Q: The target is a DUF2249 domain-containing protein from Bacillales: MTNYAATVIVTEYPPHLKHKAIFETFKKLQPSEAMLIVNDHDPIPLRYQLDSMYENKFDWEYIEQGPDVFQIKIEKI

The starting antibody Fv is: VH: QVQLVQSGAEVKKPGASVKVSCKAFGYTFTDDVIHWVRQAPGQGLEWVGWIITITGKTNYAQKFQGRVTMTRDTSISTAYMELSRLRSDDTAVYYCARVSVLSIDSIIWGQGTMVTVSS VL: DIQMTQSPSSVSASVGDRVTIACRASESVGNNLNWYQQRPGKAPQLLIYAASKLGSGVPSRFSGSGSGTDFTLTINSLQPEDFATYYCQQIRKPPLTFGGGTKLEIK

The two are predicted to dock like this:
Amino acid sequence: MTNYAATVIVTEYPPHLKHKAIFETFKKLQPSEAMLIVNDHDPIPLRYQLDSMYENKFDWEYIEQGPDVFQIKIEKI
Amino acid sequence: QVQLVQSGAEVKKPGASVKVSCKAFGYTFTDDVIHWVRQAPGQGLEWVGWIITITGKTNYAQKFQGRVTMTRDTSISTAYMELSRLRSDDTAVYYCARVSVLSIDSIIWGQGTMVTVSS
Amino acid sequence: DIQMTQSPSSVSASVGDRVTIACRASESVGNNLNWYQQRPGKAPQLLIYAASKLGSGVPSRFSGSGSGTDFTLTINSLQPEDFATYYCQQIRKPPLTFGGGTKLEIK
């Protein structure tokens, strides 16, 4: 059973709050805790932004890869 | 309204440099990625690179590596692309485009900047 | 680099026709493929993202299909405003390469 410290359903946020919802959640994670992102497409640009900001401080794992739902586990290292 | 406004057309000689600006309105500039794409007259679209506006980190297509520099000034919500050692085949319209890191269903393009390189 | 090949390079069609445009990637891009419309003298505009999802405000006569390496843009019942050039782009990994374009002309 996978336990997530938080789940962010991105499609439930207006566009201008999506970034804040994800990054504030990520900042609150303790080491080895994970969050789940649920989105309607592959959020490749988010991966690139996280790599830029937090290189080697998180893991990215696809839990579901579409076509209609993408779920990504982001674990804080 | 979300909008990108680019600097005006430039005419340059071979060997010169050009710096194109792209000013963002109506959204939080540091949330997103700015891409640069060019289009030579009568030709297709060519990706030049991107800048991640919050960190300033860049990724350039290999053919521009060493000649392109992308920067930004977050205090005025403006991205820049500088291309050096210009040659005639750099003649193109240069576009900036804002891509949301979480919502790619809406991509906002600047109006384009014509750069003409001729002797 | 991932090469993107579009076909045909041009097509002539009439208002009301159904047109299909193909795009092939040199390696799998999953569903990380966008389609753009560009009218003469204008910046490109997003039509399709994630291979099959309509961009904001895009009419339902546009549809996209495919995954991996083979993709199709379909325009049902062409309208006068649809005569433009269409580009695919892979966004799986840099460089984020475009196809060569397909010019759709009035017959």

All structures here, and all gains, losses and ties in binding, are computed estimates rather than measurements.

Does H:V99L, numbering sequentially along each chain, do anything to binding at all?

A: Yes, it is predicted to strengthen it. In CDR-H3, H:Val99 only grazes target Pro45, and the longer leucine has no steady target contact, so the contacts don't explain the gain. This design becomes the current lead.

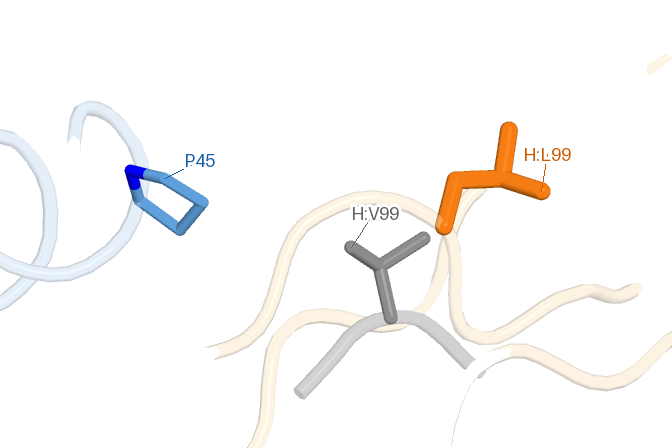
H:V99L beside target Pro45, with the old side chain gray, the new one orange and target residues blue. Here and below, any dashes link polar atoms that lie close in one sampled model; the text goes by what most predictions agree on, which may be fewer bonds.

Q: After H:D31R, how well does this binder bind?

A: Less well than the current lead, by prediction. In CDR-H1, H:Asp31 rests against target His19 and hydrogen-bonds to it. Arginine keeps the contact but loses the bond, suggesting that this histidine prefers an acceptor nearby.

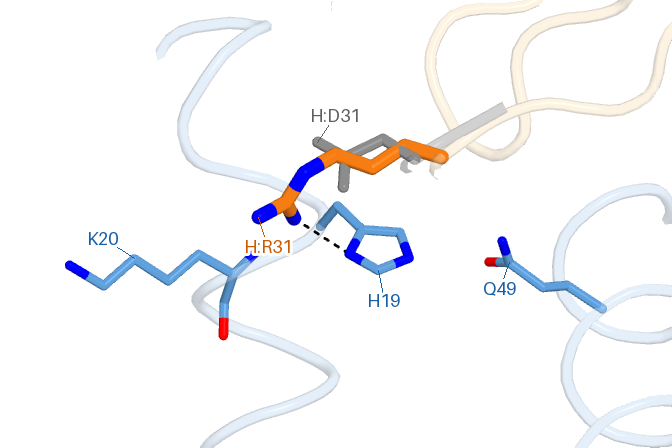
H:D31R with target His19, Lys20 and Gln49.

Q: Would H:T55I + H:S100F be a step backward?

A: Yes, modelled binding worsens. In CDR-H2, H:Ile55 still touches target Ser52 and Met53 but lacks threonine's hydrogen bond to Ser52. In CDR-H3, H:Phe100 reaches target Ile44, Pro45 and Tyr48, where serine only brushes Pro45. Meanwhile H:Lys57 loses its bond to the target Ser52 backbone, and H:Leu102 leaves target Leu46. These losses may outweigh the added packing, though neither substitution can be blamed alone.

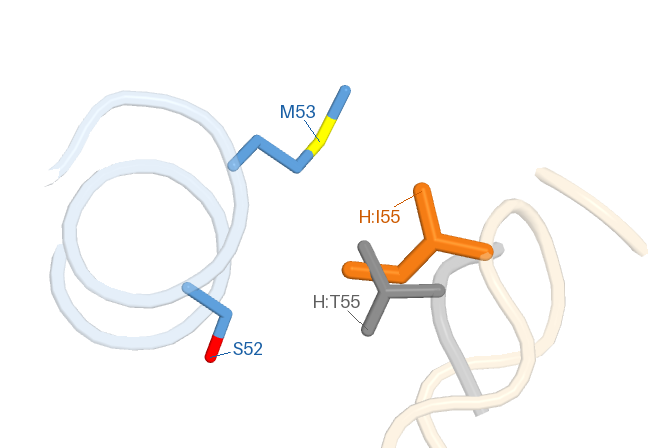
H:T55I with target Ser52 and Met53.

Q: Is it true that L:P94W would leave binding unaffected?

A: No, predicted binding drops sharply. L:Pro94, in CDR-L3, has no steady target contact in the current lead, and the variant cannot be placed reliably. Tryptophan may be too bulky, or the loop may need proline's rigidity.

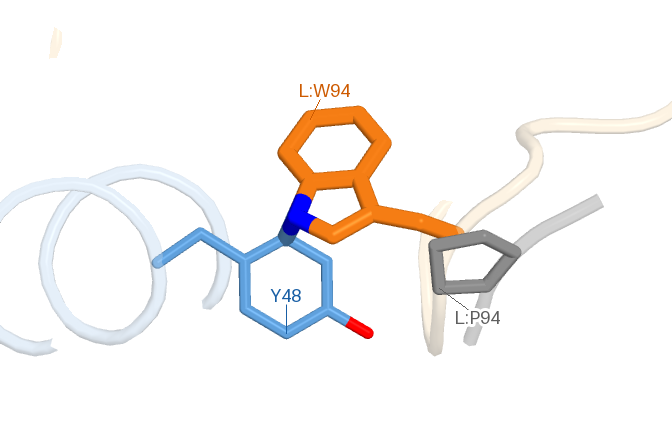
L:P94W with target Tyr48.

Q: Does H:S100G + L:K53R do anything to binding?

A: Not really, it is computed to be neutral, and the current lead stays. H:Gly100 skims target Pro45 as serine does. In CDR-L2, L:Lys53 forms a salt bridge with target Asp68, whereas arginine hydrogen-bonds to the backbones of target Asp40 and Asp68 and leans on Asp40. That may be an even trade.

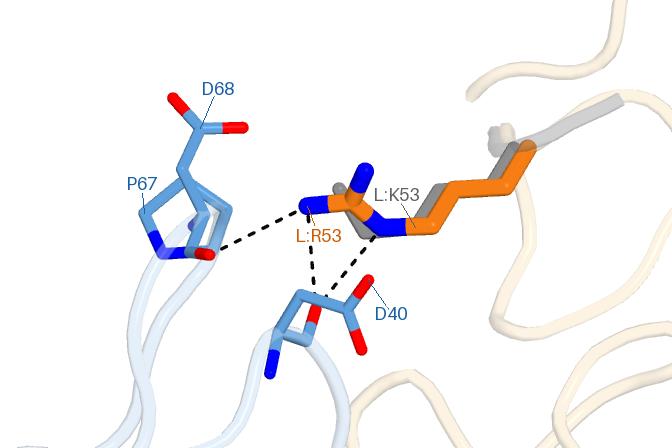
L:K53R with target Asp40, Pro67 and Asp68.

Q: How well does the binder bind after H:D105M + L:N31G?

A: Probably about as well as before, the predictions say, so neither is kept. Neither H:Asp105 nor its replacement in CDR-H3 steadily touches the target. In CDR-L1, glycine gives up the contact of L:Asn31 with target Phe70, while the L:Lys93 backbone gains a hydrogen bond to target Tyr48, perhaps compensating.

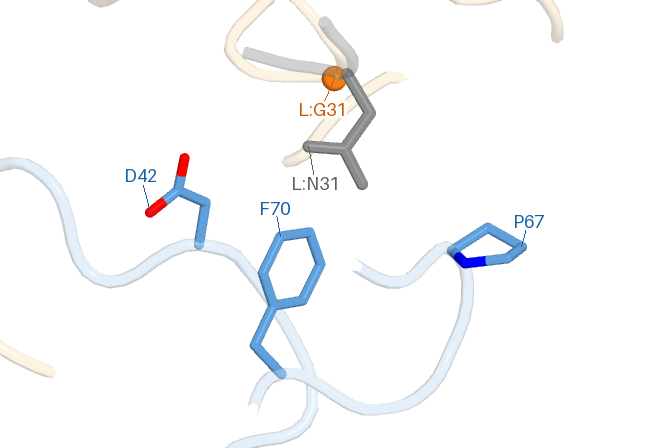
L:N31G with target Asp42, Pro67 and Phe70.

Q: Would L:K53Y set this binder back?

A: Yes, binding is expected to worsen. The salt bridge to target Asp68 disappears, and tyrosine only grazes target Asp40, Pro67 and Asp68. L:Asn32 also loses its hydrogen bond to target Asp42. With arginine apparently tolerated, this acidic patch seems to favor a positive charge.

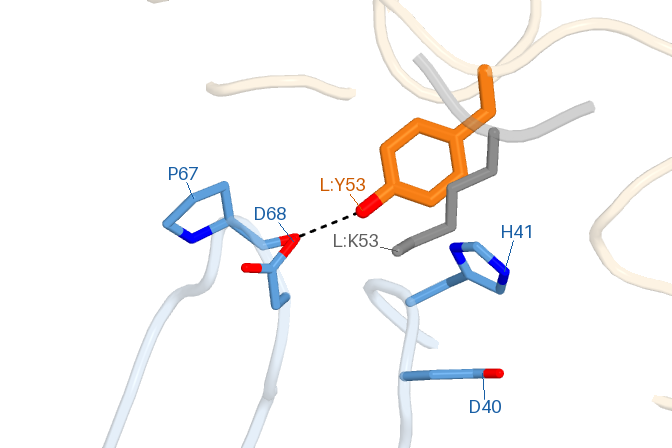
L:K53Y with target Asp40, His41, Pro67 and Asp68.

Q: Would H:T55N leave binding as it is?

A: No, computed binding falls steeply, with no dependable structure for the complex. H:Thr55 hydrogen-bonds to target Ser52 while nestling against it and Met53. Asparagine is also polar, but its different shape may prevent it from doing both jobs.

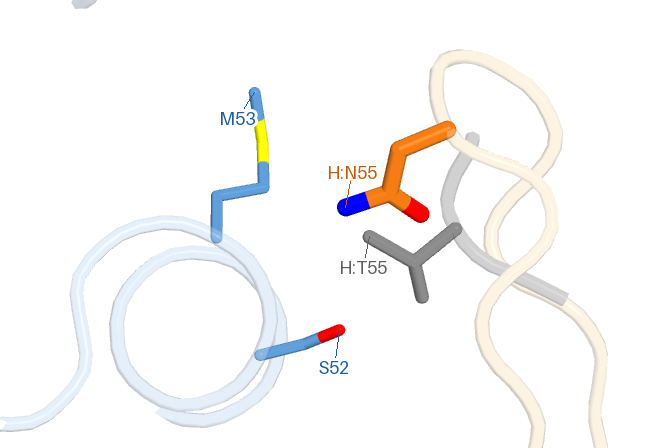
H:T55N with target Ser52 and Met53.

Q: Does H:K57A + L:A50G change binding at all?

A: Yes, it greatly weakens predicted binding and leaves the binder's placement uncertain. H:Lys57, in CDR-H2, lies against target Ser52 and bonds to its backbone, which alanine's side chain cannot do. L:Ala50, in CDR-L2, only brushes target His41, though glycine could loosen that loop. This pair doesn't separate the two effects.

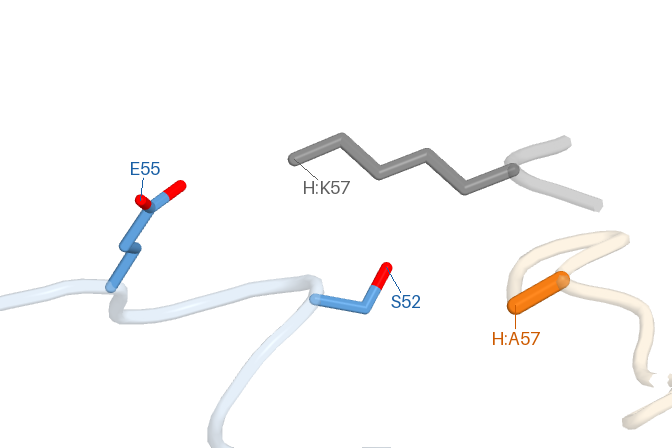
H:K57A with target Ser52 and Glu55.

Q: After H:K57L alone, how well does it bind?

A: Probably far less well, and the prediction gives no trustworthy pose. Leucine offers hydrocarbon bulk but no amino group, so lysine's bond to the target Ser52 backbone, its charge or its reach likely matters.

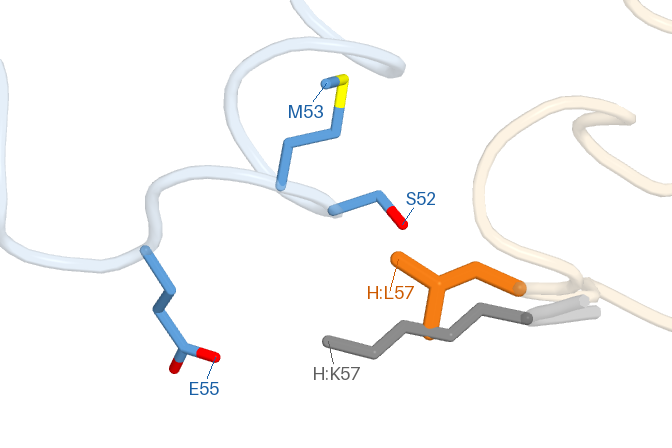
H:K57L laid onto the earlier design's pose, with target Ser52, Met53 and Glu55.

Q: Would H:L102K + L:Y49L be a step backward?

A: Yes, a large one in the predictions, with no reliable complex to inspect. H:Leu102, in CDR-H3, sits among target Lys18, His19, Ile22 and Leu46, while framework L:Tyr49 rests on target His41. Lysine would bring charge into a partly greasy patch beside another lysine, and leucine removes an aromatic partner for the histidine. Either could be responsible.

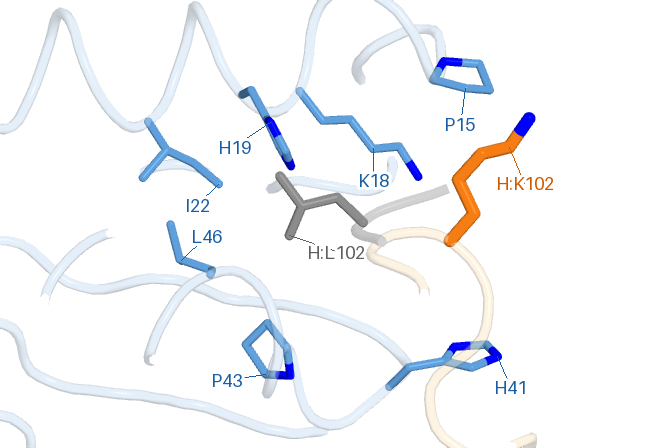
H:L102K with nearby target residues including Lys18, His19, Ile22 and Leu46.

Q: Is it true that H:S100R would leave binding unaffected?

A: Yes, modelled binding is essentially unchanged, and the current lead stands. Arginine trades serine's faint touch on target Pro45 for packing against target Pro15, and H:Ser103 gains a hydrogen bond to target Lys18. The cost of ordering a long, charged side chain may cancel these gains.

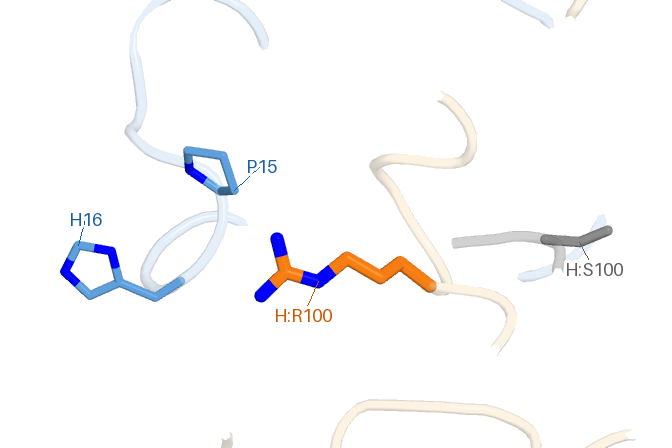
H:S100R with target Pro15 and His16, the old binder laid onto the new pose.

Q: Does H:S100G + L:N31T do anything to binding?

A: Yes, it strengthens predicted binding greatly, and both join the current lead. H:Gly100 still only skims target Pro45, and L:Thr31 grazes target Asp42 and Phe70, where asparagine packs against Phe70.

The new contacts lie elsewhere. H:Leu99 meets target Tyr48, L:Ile91 meets target Ile44, and the L:Lys93 backbone bonds to Tyr48, although H:Leu102 leaves target Leu46. The loops may settle better around this helix. H:S100G also appears in a neutral pair, which hints at a role for threonine, but no design isolates either.

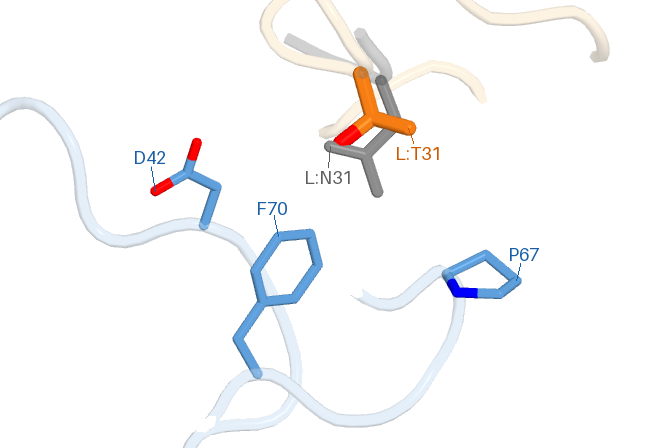
L:N31T with target Asp42, Pro67 and Phe70.

Q: How well does it bind after H:K57Y + H:S103T?

A: Far less well than the current lead, by prediction. H:Tyr57 still touches target Ser52 but loses the bond to its backbone. In CDR-H3, H:Thr103 presses on target Pro15, which serine only brushes, and H:Leu99 loses target Tyr48. The effects aren't separated, but the result fits the other designs lacking H:Lys57.

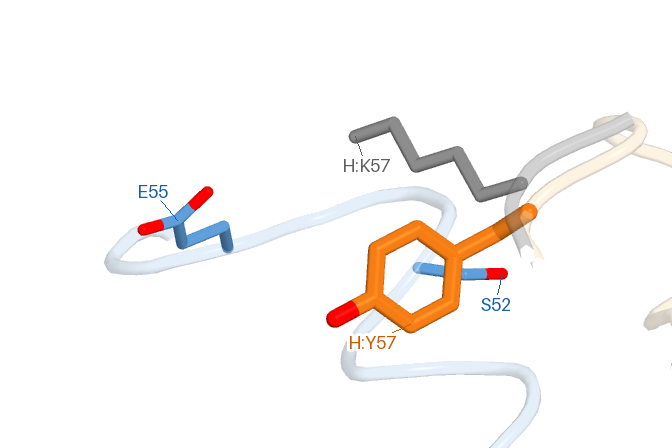
H:K57Y with target Ser52 and Glu55.

Q: Would H:L102N cost the binder ground?

A: Yes, expected binding worsens greatly, and no convincing pose emerges. H:Leu102 lies against target Lys18, His19 and Ile22. Asparagine is similar in size but polar, so this site probably needs a hydrophobic side chain, consistent with the design carrying lysine there.

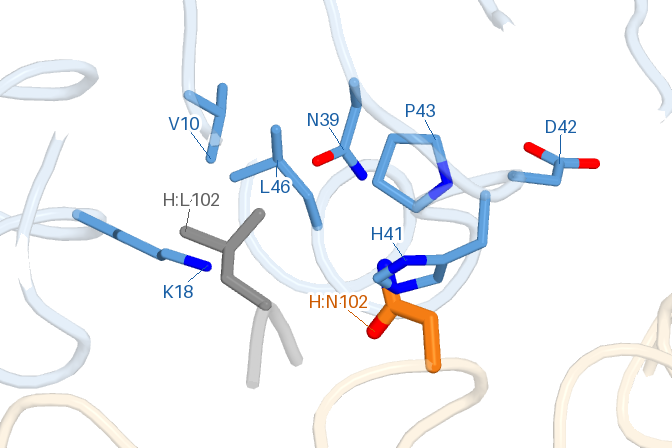
H:L102N laid onto the earlier design's pose, with target residues including Val10, Lys18, His41 and Leu46.

Q: Would L:K93R leave binding unchanged?

A: No, computed binding drops. Both residues at this CDR-L3 position hydrogen-bond to target Tyr48 through their backbone, and both are positive. The contacts don't account for the difference.

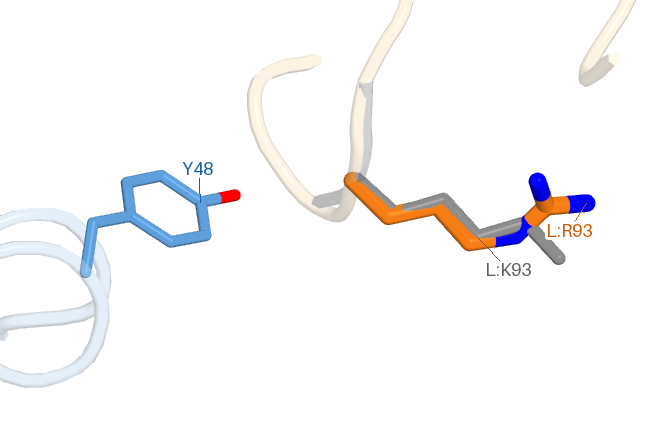
L:K93R with target Tyr48.

Q: Does H:V101F have any effect on binding?

A: Yes, it is predicted to weaken it. H:Val101, in CDR-H3, fits against target Pro45, Leu46 and Gln49, and phenylalanine exchanges Gln49 for His19. H:Leu102 gains contact with target Val10 and a backbone bond to target Lys18, but L:Lys93 and L:Pro94 both lose hold of target Tyr48. The larger ring may shift the binder away from that tyrosine.

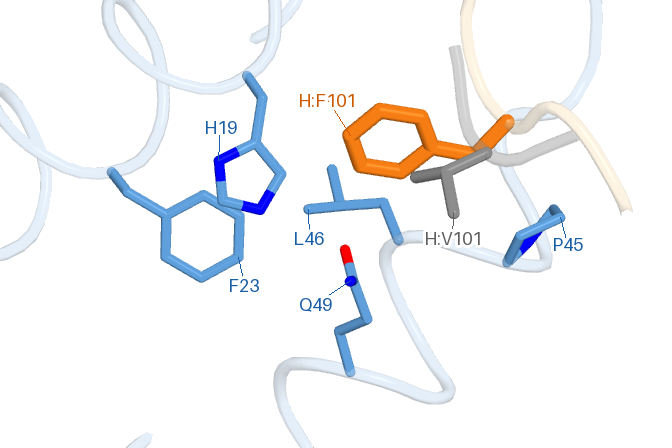
H:V101F with target His19, Phe23, Pro45, Leu46 and Gln49.

Q: After H:V33I, how well does this binder bind?

A: Probably better, according to the predictions, and it becomes the current lead. In CDR-H1, H:Val33 scarcely reaches target Gln49, whereas isoleucine packs against target Pro45, Tyr48 and Gln49. Its extra carbon appears to fill a gap beside the helix.

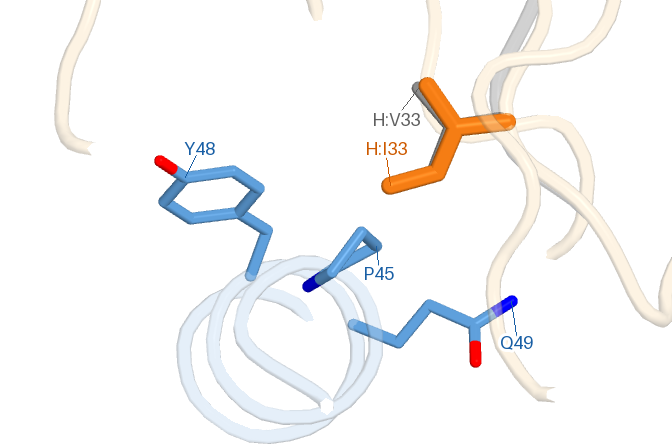
H:V33I with target Pro45, Tyr48 and Gln49.

Q: Which design is best overall?

A: The one carrying H:V33I + H:V99L + H:S100G + L:N31T, predicted to bind far better than the start: VH: QVQLVQSGAEVKKPGASVKVSCKAFGYTFTDDIIHWVRQAPGQGLEWVGWIITITGKTNYAQKFQGRVTMTRDTSISTAYMELSRLRSDDTAVYYCARLGVLSIDSIIWGQGTMVTVSS VL: DIQMTQSPSSVSASVGDRVTIACRASESVGTNLNWYQQRPGKAPQLLIYAASKLGSGVPSRFSGSGSGTDFTLTINSLQPEDFATYYCQQIRKPPLTFGGGTKLEIK

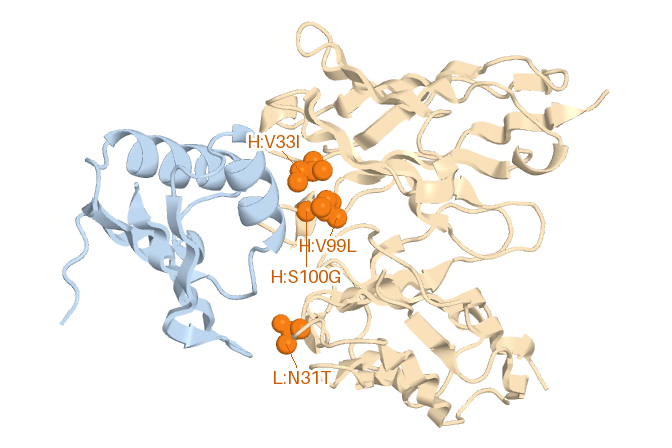
The final complex, with the target pale blue, the binder pale orange and side chains that differ from the start as orange spheres.

Q: What does this target want from a binder?

A: The predictions favor snug, mostly aliphatic packing along the target helix from Ile44 to Met53, supplied by H:Ile33, H:Ile52, H:Ile54, H:Leu99, H:Val101 and L:Ile91. Target Tyr48 is central, also meeting H:Trp50, L:Pro94 and hydrogen bonds from the CDR-L3 backbone. Hydrophobic H:Leu102 suits the patch around target Ile22, and H:Gly100 and L:Thr31 are favored as a pair.

Around that core, they favor specific polar partners: an acceptor at H:Asp31 for target His19, the hydroxyl of H:Thr55 and amino group of H:Lys57 for target Ser52, and a positive charge at L:Lys53 for target Asp68.

They disfavor removing those partners, replacing H:Leu102 with a polar residue, or putting large aromatics in place of H:Val101 or L:Pro94. Extra contact appears to be a poor trade when it costs the hold on target Tyr48 or Ser52.